# Substitutions in a minibinder against a DUF3237 protein

The starting design was an 84-residue helical minibinder set against the strands and an adjoining loop of a DUF3237 domain-containing protein from Eubacteriales. All structures and binding outcomes here were predicted computationally, not measured.

Target sequence: MIEKPVLIVDVELDEIYEVNGKKGQASMLLFHGTAKGDNFIGRILPGAVDTQKELAEQPRLLSARYIIQGEDSAGNMCHIFIENNSVPGSEYTKPIIYTDSEELQWLETADLYGTLCGKPNGVIISFFKKQ

Starting design: SNRYRYARGLSPNIQEQVSEKAWAYFEEYKALGLLSEETYALVGKKVQAEMKAEHSGLTPEQLEYVRLLARQKVKMHAAILGNR

This is the structural model for those sequences.
């Protein structure tokens, strides 16, 4: 049985900036894209960034932060904030989501996880409900 | 977007082909455990050579843009997917 994602974010990578310090390395990876789900369609607003940090002898941490503006199934314009965080030791991510959509409010409290699938210009991020 | 000067110097068709080639090299070098700044630079040169051979109309300036764009694309893929 194929599990169906509740939200798919189609990301195109734009540019990366980095600082290589003595204590650690940091990168800021800029991106844009679109998102869709059964009850939503939208576009990533300017300012989307994946902030990455690596301290010596510790796992690299990724934290992508962005706002999607779009339309829910009720036809209302709405916003979805996503902070998608890597989980050390896991291939899955853990999102934190806020939204001003009544139809999508359940995303704020749902137990979700994310996957990443590469493509030539970026990544497809899929969010799934646990169980 | 015009923020990437070397992308702006290339047609969308050329940019797409650069992206496809860079992605293939990223997958190859990731599978070999060889993702590094040296490999990203090497991919830039490899994609540049291939595009030169396949597209006789590219100027030296455009070929330099191809090299830099391919290098940047591999580096971005590595930043997101290199540790997966």
């Amino acid at each position: 049985m194929i599990e169906k994602p509740v939200l798919i974010v189609d990301v195109e990578l734009d540019e990366i900036y980095e600082v290589n310090g003595k204590k650690g390395q940091a990168s800021m990876l800029l991106f844009h894209g679109t998102a869709k789900g059964d009850n939503f369609i939208g576009r990533i607003l300017p300012g989307a960034v994946d902030t990455q940090k690596e301290l010596a002898e510790q796992p690299r941490l990724l934290s992508a932060r962005y706002i999607i503006q779009g339309e829910d199934s009720a036809g209302n314009m709405c916003h979805i904030f996503i902070e998608n965080n890597s989980v050390p030791g896991s291939e899955y991510t853990k999102p934190i989501i806020y939204t001003d959509s009544e139809e999508l409010q359940w995303l704020e409290t749902a137990d979700l996880y994310g996957t990443l699938c590469g493509k030539p210009n970026g990544v497809i991020i899929s969010f799934f409900k646990k169980q | 977007s015009n923020r990437y000067r070397y992308a702006r110097g290339l047609s969308p068709n050329i940019q797409e082909q650069v992206s496809e080639k860079a992605w293939a090299y990223f997958e190859e070098y990731k599978a070999l455990g060889l993702l590094s700044e040296e490999t990203y630079a090497l991919v830039g040169k490899k994609v540049q050579a291939e595009m030169k051979a396949e597209h006789s109309g590219l100027t030296p300036e455009q070929l330099e843009y191809v090299r830099l764009l391919a290098r940047q694309k591999v580096k971005m893929h590595a930043a997101i997917l290199g540790n997966r």

Binder helix 3 laid M76 and I80 on the strand surface around target L13 and L29. Helix 1 met the target loop at P120 and N121, while the binder's N-terminal loop lay along target D14 and E15.

## 1. K73Q

Binder K73, in helix 3, hydrogen-bonded to target N121. Substituting glutamine caused a large predicted loss. Q73 found no lasting partner, and binder S19 also lost its hydrogen bond to N121, suggesting a looser hold on that loop.

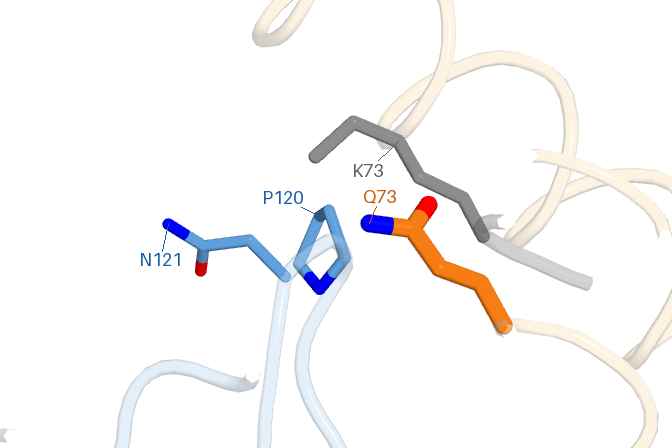
K73Q beside target P120 and N121, with the old side chain gray, the new one orange and target residues blue. Here and below, any dashes link polar atoms that lie close in one sampled model; some don't hold up in repeat predictions, and the text doesn't count them.

## 2. W23D

Binder W23, in helix 1, rested on target G118, K119 and P120. With aspartate there, the modelled interaction was about as strong as before. D23 made no stable contact and the binder sat differently, so the new arrangement may have compensated for the missing ring.

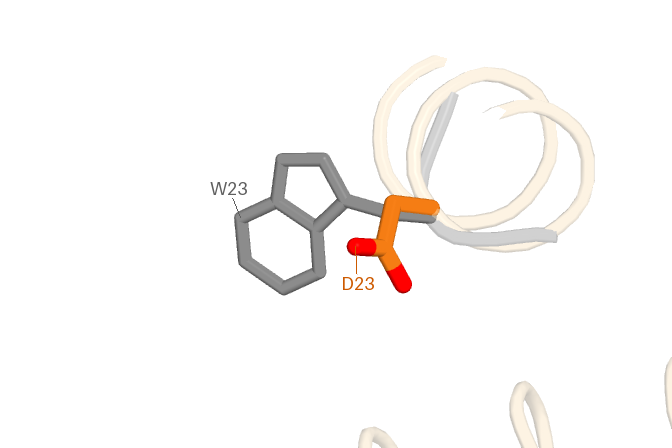
W23D in an overlay of the two binders, with no target residue near enough to draw.

## 3. W23K + R84I

This candidate replaced the same tryptophan along with the binder's last residue, R84, which touched target L116. It was expected to be a much weaker binder. No reliable placement emerged, and the effects of the two substitutions could not be separated.

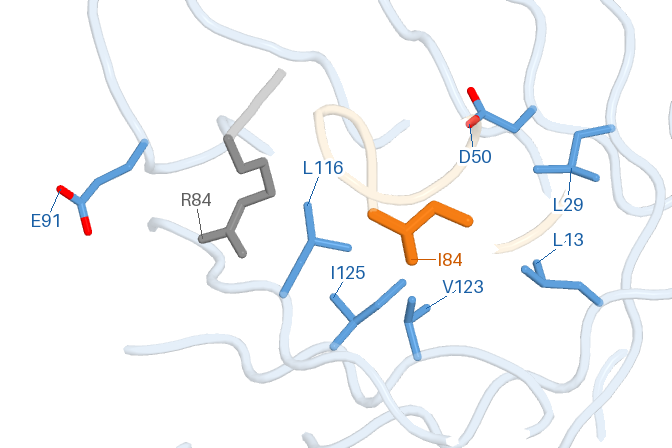
R84I overlaid on the earlier pose, near target E91, L116 and V123.

## 4. S19V

Binder S19, in helix 1, touched target P120 and hydrogen-bonded to N121. Valine left predicted binding essentially unchanged. It packed against both residues, while binder K73 moved its hydrogen bond from target N121 to the L13 backbone. The new contacts plausibly offset the lost bonds.

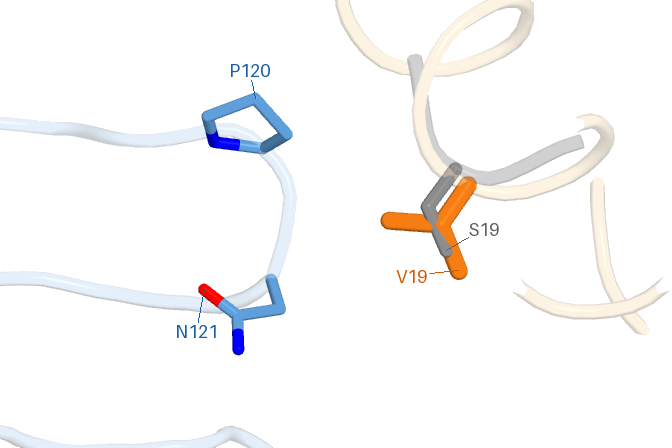
S19V next to target P120 and N121.

## 5. R3Y + W23A

Binder R3 formed a salt bridge with target D14, and binder W23 covered target G118 through P120. With tyrosine and alanine in their places, the modelled interaction got much weaker. The binder's position became uncertain, perhaps because two separate anchors went at once.

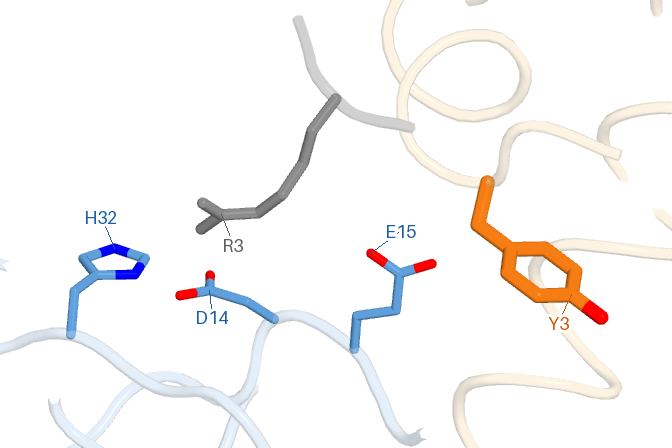
R3Y overlaid on the earlier pose, with target D14, E15 and H32.

## 6. R3A + S19Q + K75Y + A79G

Besides R3 and S19, this candidate changed two helix 3 residues: K75, salt-bridged to target E18, and A79, whose backbone bonded to target Q52. A large predicted loss followed, with no dependable bound arrangement. Removing two salt bridges and putting flexible glycine in a helix could both have contributed.

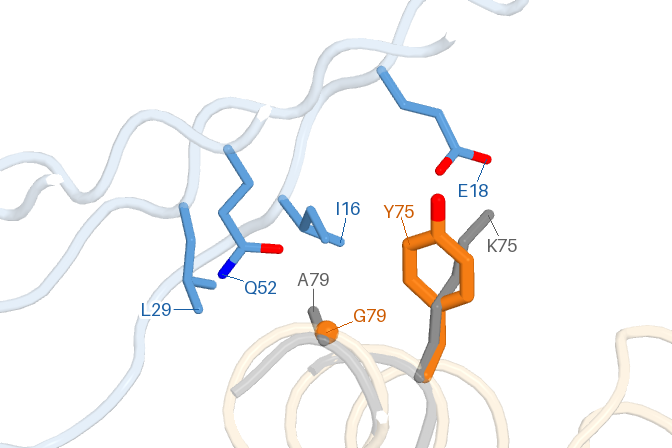
K75Y and A79G overlaid on the earlier pose, with target I16, E18, L29 and Q52.

## 7. S19Q + K73Q

Both binder residues that hydrogen-bonded to target N121 became glutamine. The result was a predicted gain, making this the best design so far.

Q19 packed against target N121, and Q73 bonded to the target P120 backbone. Binder H77 traded its own bond there for bonds to the backbones of target K119 and G122. Since K73Q alone had fared badly, S19Q made the difference in this background, possibly because its longer side chain let the helices settle differently around the loop. Both substitutions were carried forward.

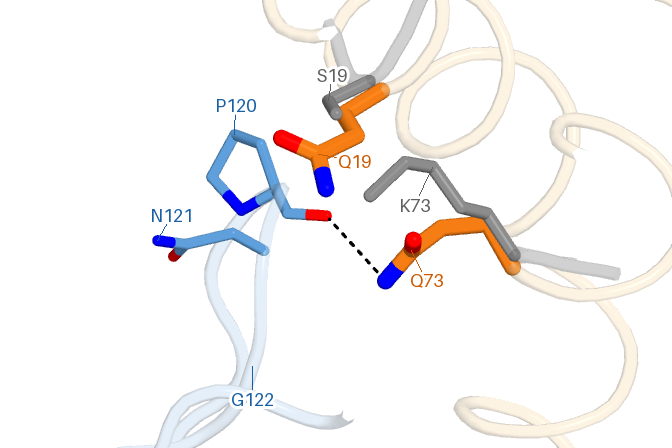
S19Q and K73Q around target P120, N121 and G122.

## 8. Q19N

Binder Q19, lying against target N121, was shortened by one methylene. The modelled interaction became far weaker. N19 touched target P120 instead, and binder H77 returned to bonding with the P120 backbone while losing its bond to target G122. With the amide retained, reach seemed to be what mattered here.

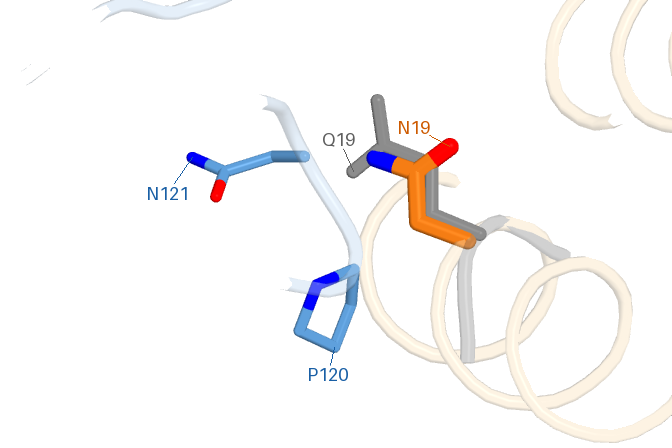
Q19N beside target P120 and N121.

## 9. R3K + Q19Y + E20W + H77N

Binder R3 now had no regular partner, Q19 touched target N121, E20 touched target P120, and H77 bonded to the target backbone on either side of that pair. Changing all four gave a large predicted loss.

K3 engaged target L13 through E15, and both new aromatics met the loop, but N77 only grazed the target and binder M76 lost target L29. These helix 3 losses may have outweighed the additions.

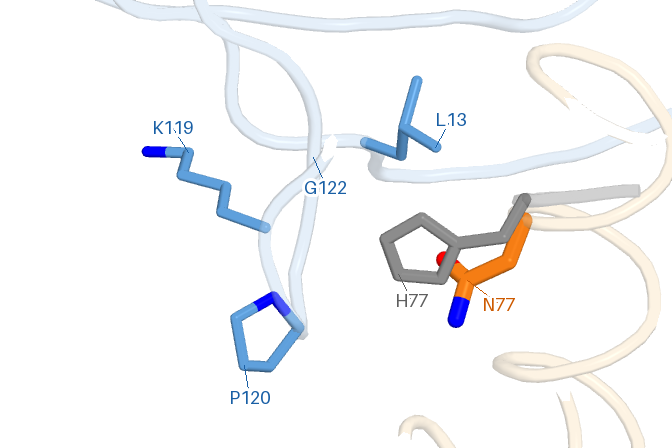
H77N among target L13, K119, P120 and G122.

## 10. E37Y + A79W

Binder E37, in helix 2, sat near the like-charged target E18, while A79 made its backbone bond to target Q52. This candidate was expected to bind far more weakly. The pose changed, with Y37 bonding to target E54 and W79 meeting target R60, L62 and S86. Tryptophan may have been too bulky for the original fit, masking any benefit from removing the repulsion.

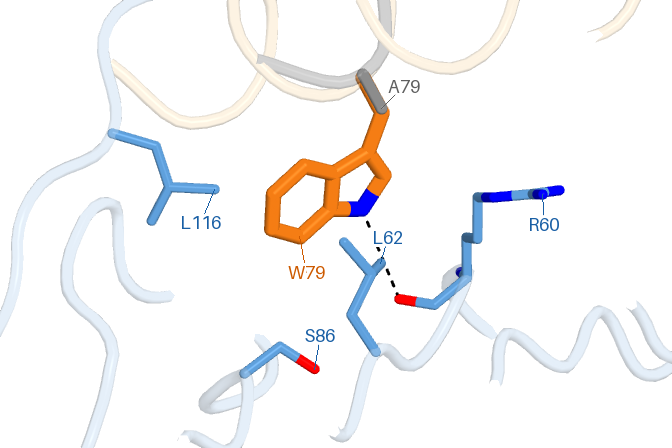
A79W in an overlay of the two binders, with target R60, L62, S86 and L116.

## 11. R3N + Q19S

The binder's unengaged R3 became asparagine, and Q19, against target N121, returned to serine. The predicted loss was large, and the binder could not be placed with confidence. Recreating the S19 and Q73 pairing of candidate 1 was a likely cause, though R3N may have contributed.

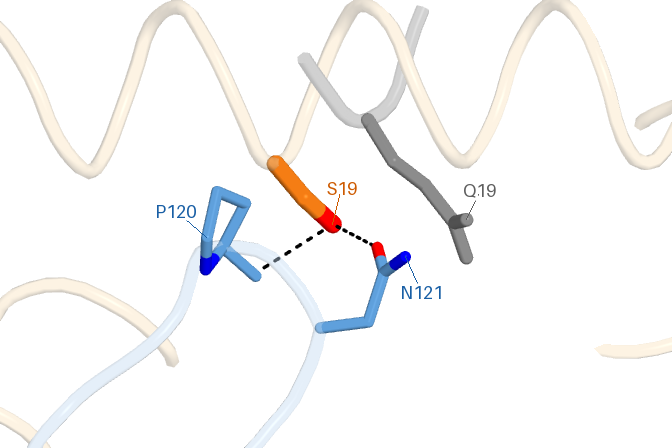
Q19S near target P120 and N121.

## 12. S1Y + Y4K + W23L + L81W

Binder S1 had no stable contact, Y4 touched target D14, W23 covered the stretch ending at target P120, and L81 touched target V123. The modelled interaction weakened sharply, leaving no trustworthy pose. Losing the broad ring at 23 or crowding position 81 could have been responsible.

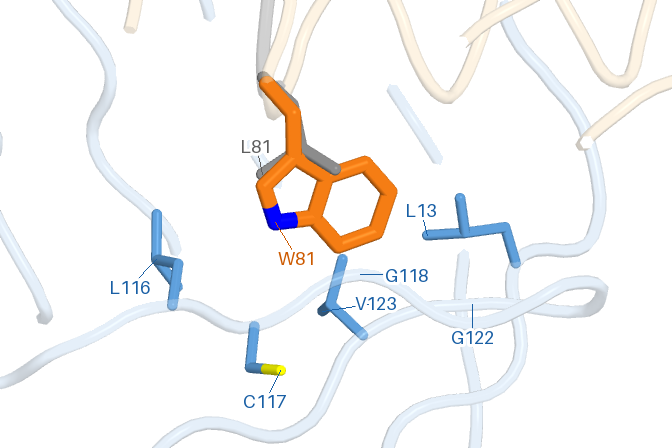
L81W overlaid on the earlier pose, near target L13, L116 and V123.

## 13. Y4S

Binder Y4, in the N-terminal loop, leaned on target D14. With serine there, the candidate was expected to be a stronger binder and became the best design so far.

S4 only brushed the target, but its neighbours did more. Binder R3 packed against target D14, and binder R5 bonded through its backbone to target E15 and touched target Y17. The smaller residue probably let the loop lie closer along the strand. Y4S was kept.

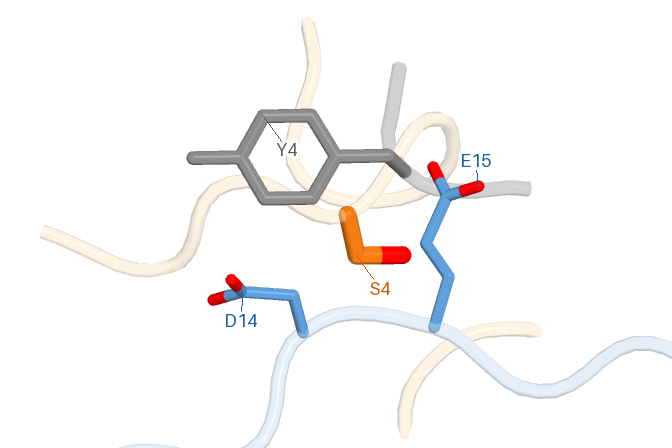
Y4S alongside target D14 and E15.

## 14. W23I + Q73H

Binder W23 lay over target G118 through P120, and Q73 bonded to the P120 backbone. Replacing both brought a large predicted loss. In an altered pose, H73 kept that bond and packed against the proline, while I23 had no lasting contact. The missing tryptophan surface was a plausible cause, though not an isolated one.

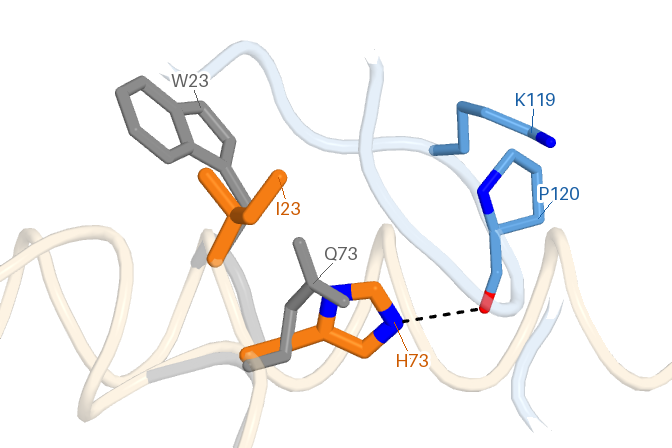
Q73H and W23I in an overlay of the two binders, with target K119 and P120.

## 15. E20D + E37L + M76R + R84F

Binder M76 spanned target L13 through I16 and L29. Of the other binder residues, E20 touched target P120, E37 sat near target E18, and R84 met target E91 and L116. The modelled interaction got much weaker, with no convincing placement. Forcing a charge into methionine's partly hydrophobic site was one suspect among the four substitutions.

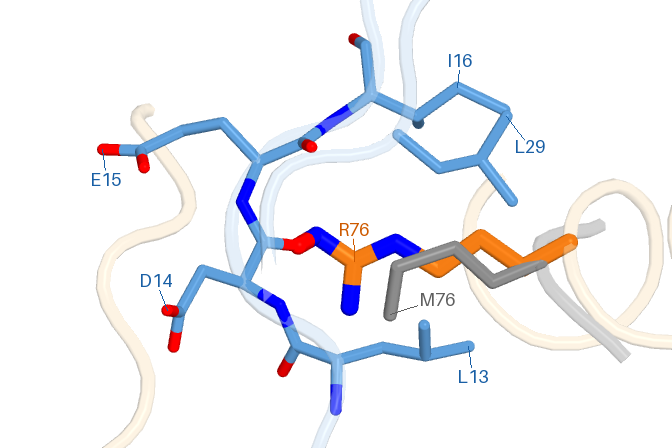
M76R with target L13, D14, E15, I16 and L29.

## 16. N2S + Q19S + V43A + H77L

On the binder, N2 made a backbone bond to target E12, Q19 touched target N121, and V43 in helix 2 had no regular contact. H77 bonded to the backbones of target K119 and G122. Together the substitutions gave a predicted gain, and all were kept.

S2 preserved the backbone bond, S19 touched target P120, A43 stayed unengaged, and L77 packed against target L13. Binder Q72 gained a bond to target E15, while Q73 swapped its backbone bond for packing against target N121. Binder R5 and L81 lost target Y17 and V123, respectively. Hydrophobic packing at 77 may have made Q19 dispensable, but no candidate tested H77L alone.

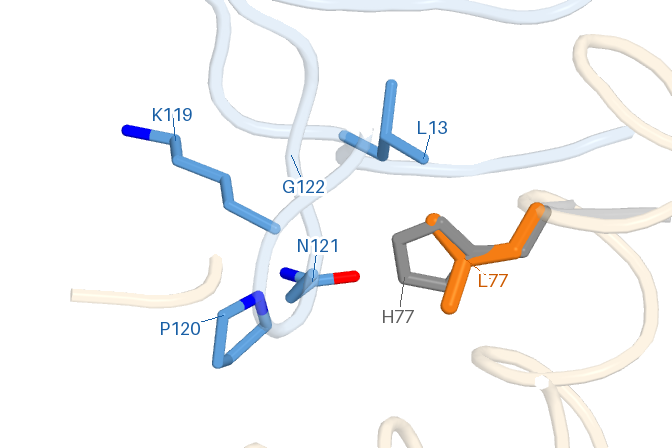
H77L among target L13, K119, P120, N121 and G122.

## What this target wants from a binder

Candidate 16 was the best overall and was expected to be a much stronger binder than the start. It carried N2S + Y4S + V43A + K73Q + H77L, with position 19 back at serine.

Final design: SSRSRYARGLSPNIQEQVSEKAWAYFEEYKALGLLSEETYALAGKKVQAEMKAEHSGLTPEQLEYVRLLARQQVKMLAAILGNR

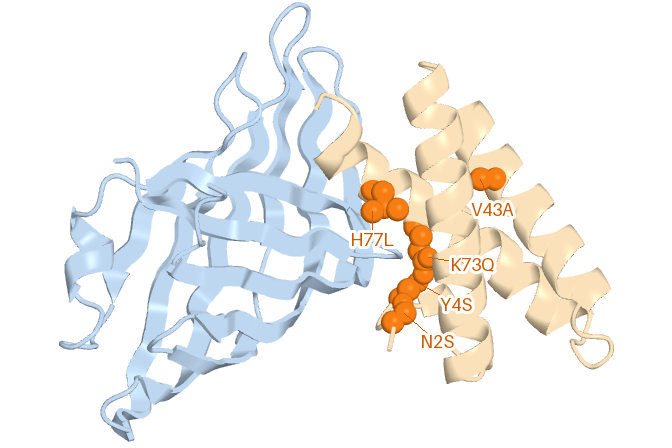
The final complex, with the target pale blue, the binder pale orange and side chains that differ from the start as orange spheres.

The predictions favored a hydrophobic helix 3 face, with binder M76, L77, I80 and L81 covering target L13, L29, L116 and V123. Around it, binder K75 paired with target E18, and small A79 bonded through its backbone to target Q52. They also favored serine over tyrosine at binder position 4, with the flanking arginines meeting acidic target D14 and E15.

At the target's P120 loop, binder W23 supplied a broad aromatic surface, and its only tolerated replacement came with a different pose. Binder positions 19, 73 and 77 were best chosen together: alongside Q73, the predictions favored Q19 with H77 but accepted S19 in the design carrying L77. They disfavored shortening Q19 while H77 remained. Arginine at 76, glycine at 79 and tryptophan at 79 or 81 also looked worth avoiding, although each was tried only with other substitutions.